A loop phenylalanine, together with an isoleucine and a valine from a nearby helix, forms a hydrophobic patch bordered by lysines and asparagines. The site belongs to a sugar O-acyltransferase of the sialic acid O-acetyltransferase NeuD family, from the Terrabacteria group, and the binder is an 89-residue helical miniprotein. All structures and binding effects described here are computed, and none has been measured.

Target sequence: MKIIIIGGKGTAVNIADHIINAQRVHGQAIEFLGYAIDDPSLKDSINGHPIVCTTDKLHSIYGKYSDVKFIFSLYKPEKMIERVKLLKSYGIPQGKFHTFVHPTSYVSDHVKLGVGNAILSNCSINSNVSIGDYNIINSNVVIEHDSSIGNNNFIAATTCVGSSVEIKNGTFIGLNSSIREKTVIHNFSFVGIGSNVLNDVESGAVVYGNPAKERKK

Starting binder: GDDEDDEDLTEEQRYRRYLELFGPILNLESEVNRAMRREGPGPLSRRQRRRLRRLLRRISRNFKRMGLNNRRLRRNIREDIAEAREILR

Predicted starting complex, target first:
Amino acid sequence: MKIIIIGGKGTAVNIADHIINAQRVHGQAIEFLGYAIDDPSLKDSINGHPIVCTTDKLHSIYGKYSDVKFIFSLYKPEKMIERVKLLKSYGIPQGKFHTFVHPTSYVSDHVKLGVGNAILSNCSINSNVSIGDYNIINSNVVIEHDSSIGNNNFIAATTCVGSSVEIKNGTFIGLNSSIREKTVIHNFSFVGIGSNVLNDVESGAVVYGNPAKERKK
Amino acid sequence: GDDEDDEDLTEEQRYRRYLELFGPILNLESEVNRAMRREGPGPLSRRQRRRLRRLLRRISRNFKRMGLNNRRLRRNIREDIAEAREILR
């Protein structure tokens, strides 16, 4: 399996490093080919790995290779809606996206995983969890049993998701958050760094703190 | 989230309603794509596959046109989602 990452900064570079580690240190049958990006200020490589094309040419050049797949990494807290729309705009078939799981992560045999996810190092994905498509689950995330994760979510490192939690679509969950069991995190909401979420979070809401409370605009 | 007239809502409430529609669209696209790729005794006929593709294209087009204030397009999208889910049953 050969991977091109859509993106070239921050999260994209970290996912690339995890793929390289998975191959080199853990013997996983995966290869990082390079980045697809549109930023003309970037040179021809990032950390010794090529920028292989612009995003608008990605599918036309690489879509024909059955062993080349993509991971989308371009999520940002205040731009989740725009970035989900960007992903859709590429017109790339869902089957061209790969779910990467770092070898150090535990994933129960009773987990359902979609396509295009990145599950980074030292995660625990517990029994009867379902995870949809295009999620980025950063290092040391725990997802407790019977929870469901929808599509296009970014879950930052060290977050603990309680049991029977529902995280819908397009959410951004900040570093080191705790989500109480049976909580619903609705579409396109934001949970700030270090939050302790005890109650449902409405669509588009921004919550912070311990206990987490909605921030007024 | 209900089907009340957009004129009675604040801008924030309209935005929230827009987001509550985008989530179901993403879920439906995922489910349809997964159903289209299944092998074996497939539940979907050739006609059903064509209808699902057409519904997804119409949903996508209407969502792009809808903005925050188009009650008619929002209703049309919800009806199309419902039809697609009926086919997937």

Initially, the binder's first helix lays Tyr15, Leu19, Phe22 and Leu26 across the patch formed by target Ile81, Val84 and Phe188. Each variant is made from, and compared with, the working design, meaning the best design so far.

## Variant 1: Met36Phe

Met36Phe is predicted to be tolerated, with no gain, and is not adopted. Neither methionine nor phenylalanine at this first-helix position makes lasting contact with the target, which may explain the indifference.

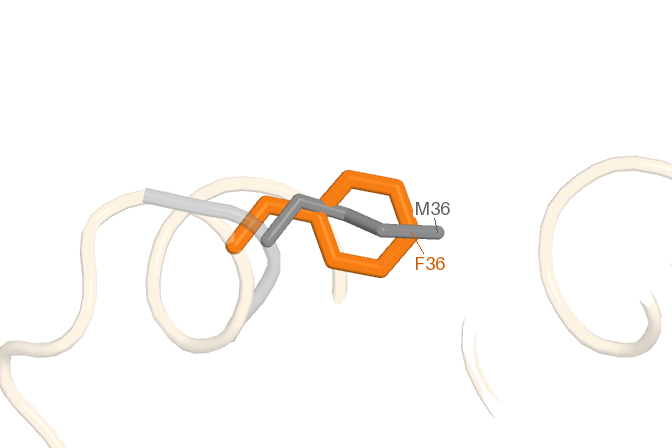
Met36Phe, with the old side chain gray and the new one orange; target residues, otherwise blue, are too distant to appear. These views use one predicted model apiece and draw its polar contacts as dashes; the text goes by what most predictions agree on, which may be fewer bonds.

## Variant 2: Leu26Phe

With Leu26Phe, the modelled interaction gets weaker. Leucine rests against target Val84, whereas the variant cannot be placed reliably on the target. A rigid aromatic ring is probably too bulky for this space, and leucine stays.

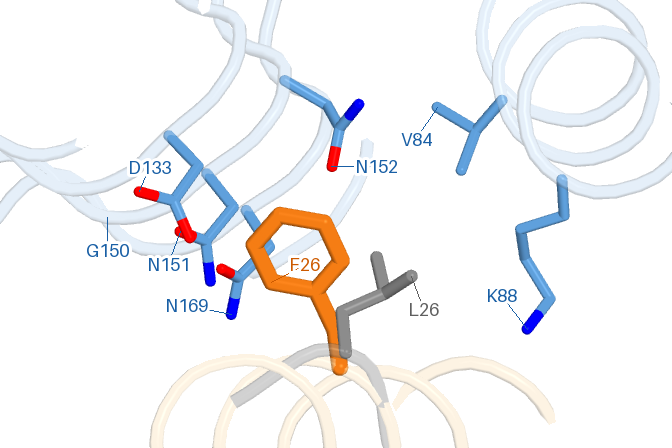
Leu26Phe overlaid on the earlier pose, near target Val84, Lys88, Asp133 and Asn169.

## Variant 3: Glu20Arg/Phe22Trp

The first-helix pair Glu20Arg/Phe22Trp is predicted to be damaging. Binder Glu20 hydrogen-bonds to target Asn187 and Ser203, while Phe22 nestles among target Ile81, Val84, Lys85, Lys88 and Phe188. The variant has no dependable binding mode. Charge reversal, the larger ring or both could be responsible, and neither is kept.

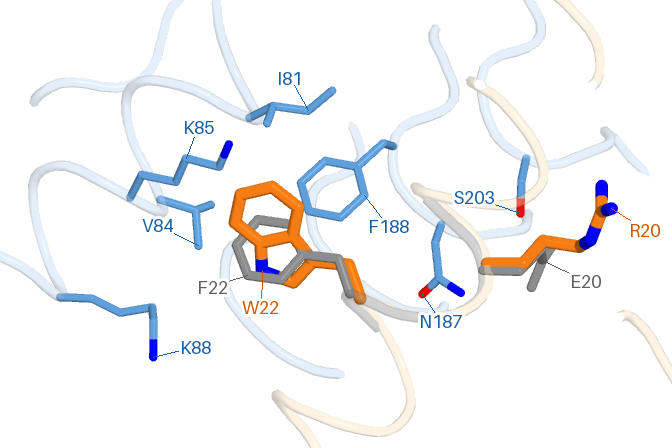
Glu20Arg/Phe22Trp overlaid on the earlier pose, with target Ile81, Val84, Asn187, Phe188 and Ser203.

## Variant 4: Leu19Met

Leu19Met scores below the working design and is dropped. Leucine fits against target Ile81, Phe188 and Ser203; with methionine, the binder's placement becomes uncertain. Both are hydrophobic, so the compact, branched shape of leucine seems to matter.

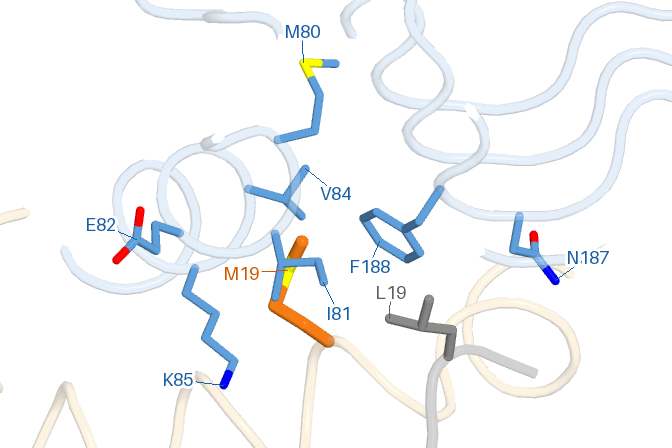
Leu19Met overlaid on the earlier pose, near target Ile81, Val84 and Phe188.

## Variant 5: Phe22Asn

Phe22Asn is predicted to be harmful. The original ring touches both the target's hydrophobic patch and its flanking lysines, and no convincing complex emerges without it. Small, polar asparagine presumably cannot cover that surface, so phenylalanine remains.

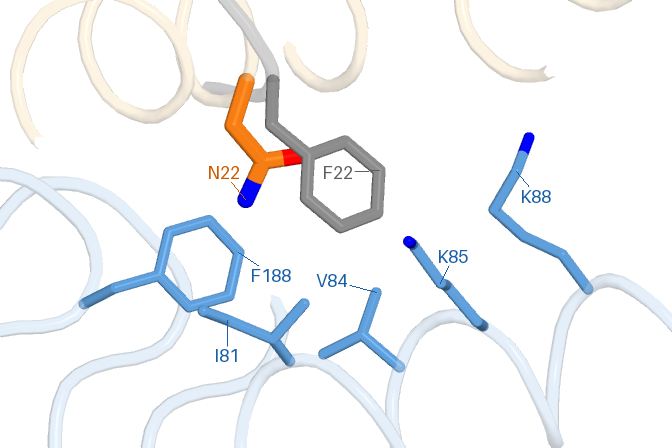
Phe22Asn overlaid on the earlier pose, among target Ile81, Val84, Lys85, Lys88 and Phe188.

## Variant 6: Gly23Trp

The modelled interaction weakens with Gly23Trp. This first-helix glycine only grazes target Asn169, Asn187 and Phe188, and tryptophan leaves the docking unresolved. The helix probably passes too close to these loops to admit an indole ring. Glycine is retained.

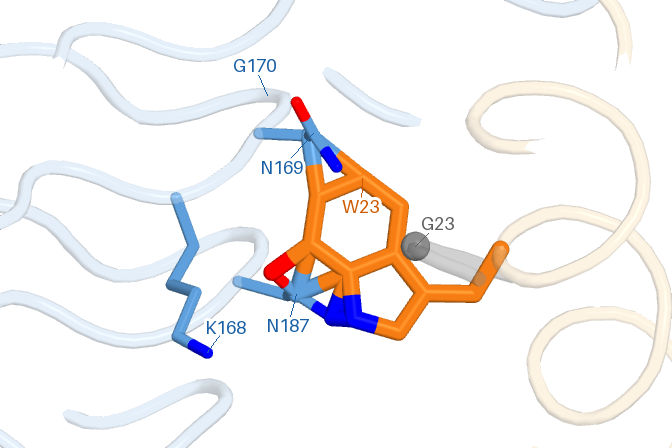
Gly23Trp beside target Lys168, Asn169, Gly170 and Asn187.

## Variant 7: Ala84Val

Ala84Val, in the binder's third helix, scores below the working design and is discarded. The alanine has no persistent target contact, yet the variant loses a reliable pose. Contacts do not explain this, though valine's lower helix propensity might.

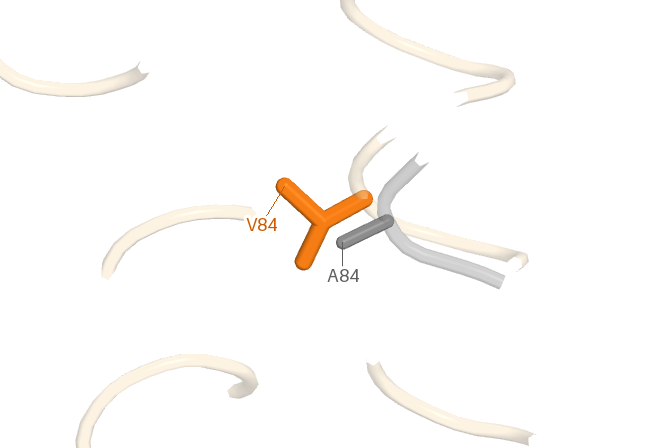
Binder substitution Ala84Val, with no target residue close enough to draw.

## Variant 8: Glu29Ile

Glu29Ile is predicted to be damaging. The first-helix glutamate forms a salt bridge with target Lys88, which isoleucine cannot do, and the variant's position is uncertain. Charge pairing at the edge of the patch appears useful, and glutamate stays.

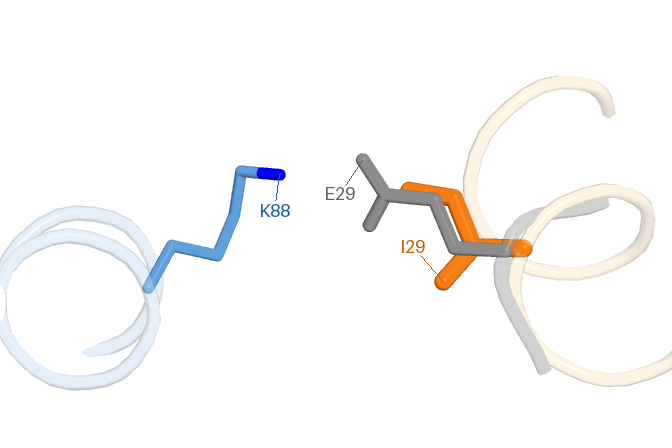
Glu29Ile overlaid on the earlier pose, next to target Lys88.

## Variant 9: Met66Ala

Met66Ala is predicted to be advantageous and enters the working design. Neither side chain at this second-helix position engages the target steadily. Elsewhere, the backbone of binder Gly23 gains a hydrogen bond to target Asn169, while binder Phe22 loses contact with target Ile81. The effect looks indirect, perhaps a change in how the helices settle.

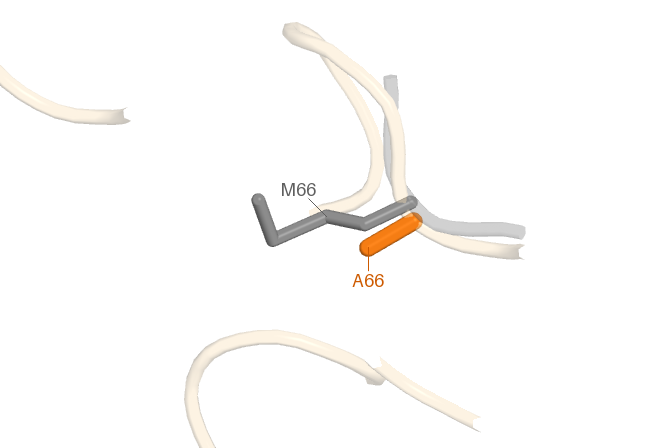
Met66Ala, with no target residue near enough to show.

## Variant 10: Arg37Glu

Arg37Glu scores far below the working design and is not kept. In that design, the first-helix arginine hydrogen-bonds to target Gln94; with glutamate, no trustworthy pose is found. The shorter, acidic side chain cannot serve as the same hydrogen-bond donor, a plausible cause.

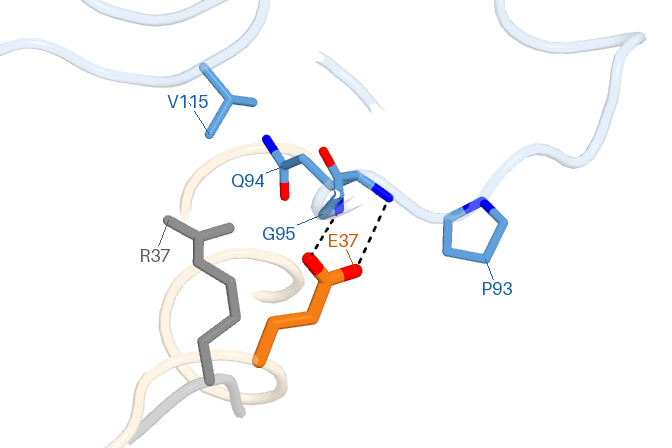
Arg37Glu near target Pro93, Gln94, Gly95 and Val115.

## Variant 11: Ser60Asp

With Ser60Asp, the modelled interaction gets stronger, and the substitution is carried forward. Serine had no regular partner on the target, but aspartate makes a salt bridge from the second helix to target Lys88. The gain likely comes from offering this lysine more negative charge.

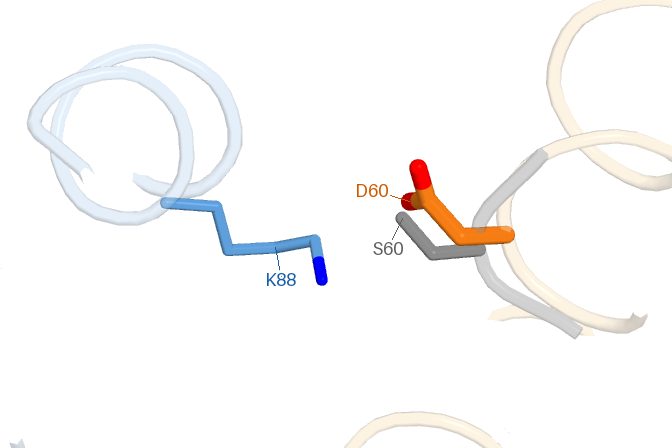
Ser60Asp beside target Lys88.

## Variant 12: Arg16Ser/Gly23Ser

Arg16Ser/Gly23Ser is predicted to be very harmful. Binder Arg16, in the first helix, lies against target Glu202 and Ser203, hydrogen-bonds to the latter's backbone and pairs with target Glu214. Binder Gly23 bonds through its backbone to target Asn169. The variant has no well-defined pose, and lost arginine contacts cannot be separated from possible crowding at position 23. Both substitutions are dropped.

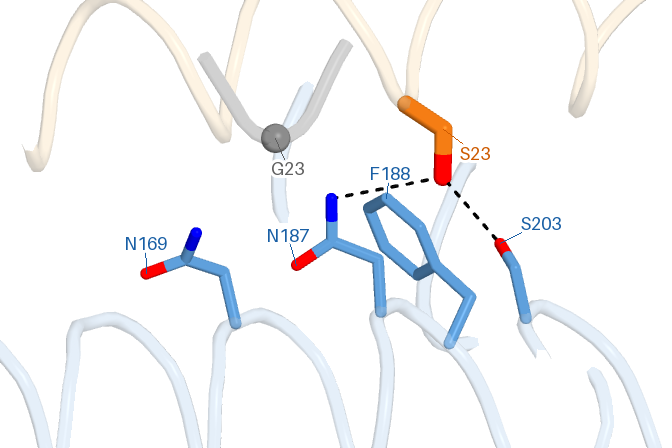
Gly23Ser with target Asn169, Asn187, Phe188 and Ser203.

## Variant 13: Arg37Lys

The modelled interaction gets much weaker with Arg37Lys. Arginine's hydrogen bond to target Gln94 gives way to an uncertain complex, although the charge is preserved. Since glutamate also fares badly, the reach and bonding geometry of the guanidinium group seem to count for more than charge alone. Arginine stays.

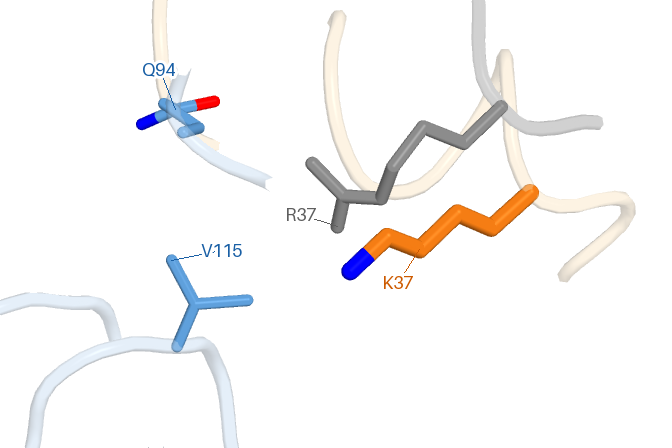
Arg37Lys near target Gln94 and Val115.

## Variant 14: Lys64Glu

Lys64Glu is predicted to be helpful and joins the working design. The second-helix lysine made no stable target contact, whereas glutamate forms a salt bridge with target Lys85. This attraction apparently outweighs the loss of packing between binder Glu20 and target Ser203.

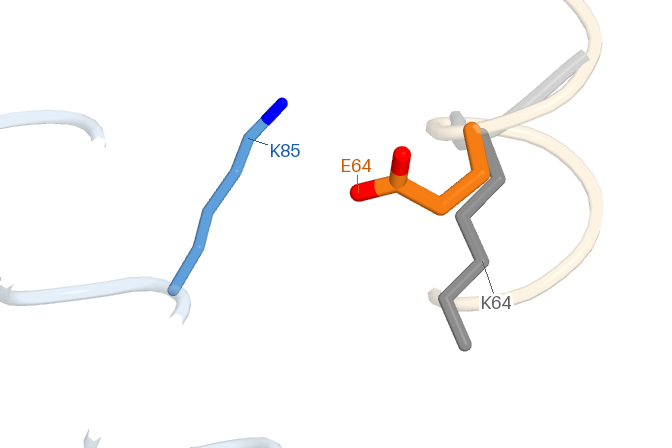
Lys64Glu beside target Lys85.

## Variant 15: Asn27Asp

Asn27Asp scores below the working design and is set aside. The first-helix asparagine hydrogen-bonds to target Asn151 and Asn169, while aspartate keeps only the Asn169 bond. A neutral amide, able to donate as well as accept, may suit these loops better than a carboxylate.

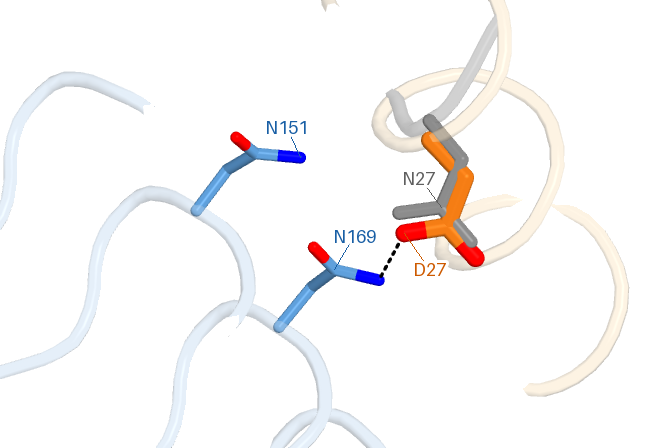
Asn27Asp with target Asn151 and Asn169.

## Variant 16: Pro24Thr/Arg54Glu

Pro24Thr/Arg54Glu is predicted to be highly advantageous, and both substitutions are kept. Neither position touches the target consistently, before or after, so contacts offer no explanation. Removing proline could regularize the first helix, and glutamate could ease repulsion in the arginine-rich second helix, but neither can be credited alone.

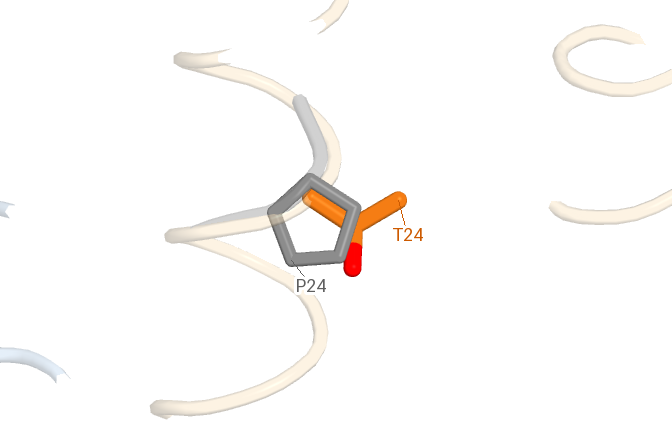
Pro24Thr, with no target residue close enough to appear.

## Variant 17: Arg16Lys

Arg16Lys is predicted to be harmless but no better, so it is not adopted. By now the arginine simply rests against target Glu202 and Ser203. Lysine instead forms a salt bridge with Glu202, seemingly an even exchange.

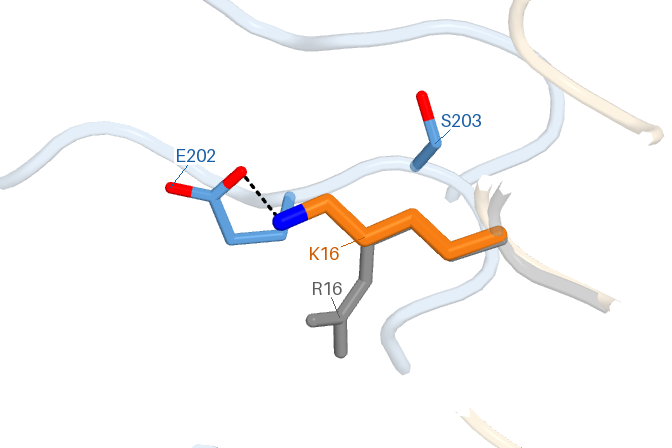
Arg16Lys beside target Glu202 and Ser203.

## Variant 18: Arg16Thr

Arg16Thr scores about level with the working design, which is left unchanged. Threonine gives up arginine's packing against target Glu202 and only brushes Ser203, suggesting that these contacts contribute little at this stage.

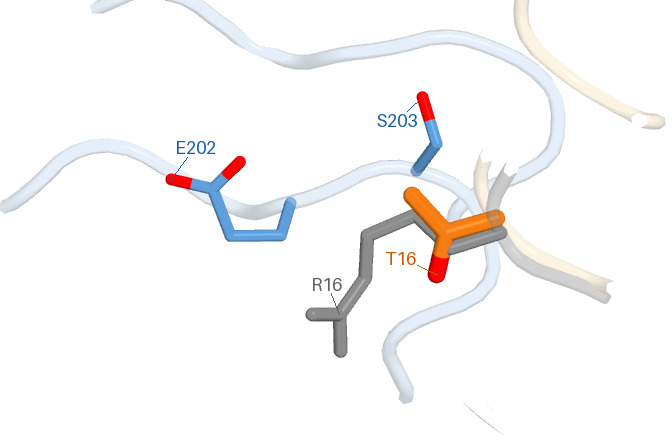
Arg16Thr beside target Glu202 and Ser203.

## The resulting design

The best design overall is variant 16, which carries Pro24Thr/Arg54Glu/Ser60Asp/Lys64Glu/Met66Ala. It scores far above the starting binder, and its interface is predicted with confidence.

Final binder: GDDEDDEDLTEEQRYRRYLELFGTILNLESEVNRAMRREGPGPLSRRQRRRLRELLRRIDRNFERAGLNNRRLRRNIREDIAEAREILR

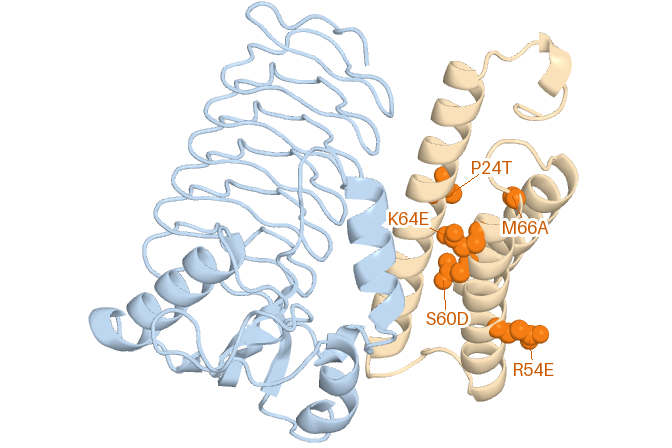
The final complex, with the target pale blue, the binder pale orange and side chains that differ from the start as orange spheres.

## What the target wants

The predictions favor a helix that fits closely over target Ile81, Val84 and Phe188, with leucine at binder positions 19 and 26 and phenylalanine at 22. Shape appears to matter as well as hydrophobicity: methionine at 19, phenylalanine at 26 and asparagine at 22 are all disfavored. Glycine is the safest choice at 23, where tryptophan scores lower and serine is suspect, though never tested alone.

Around this core, the models prefer acidic binder residues at 29 and 60 facing target Lys88, and at 64 facing target Lys85. They also favor a neutral amide at 27 for target Asn169 and arginine at 37 for target Gln94, where even lysine is best avoided. Binder positions 16 and 36 are more permissive.

Away from the contacts, the predictions favor alanine at binder positions 66 and 84, and Thr24 together with Glu54. These preferences suggest that the scaffold supporting the interface deserves attention alongside the side chains that meet the target.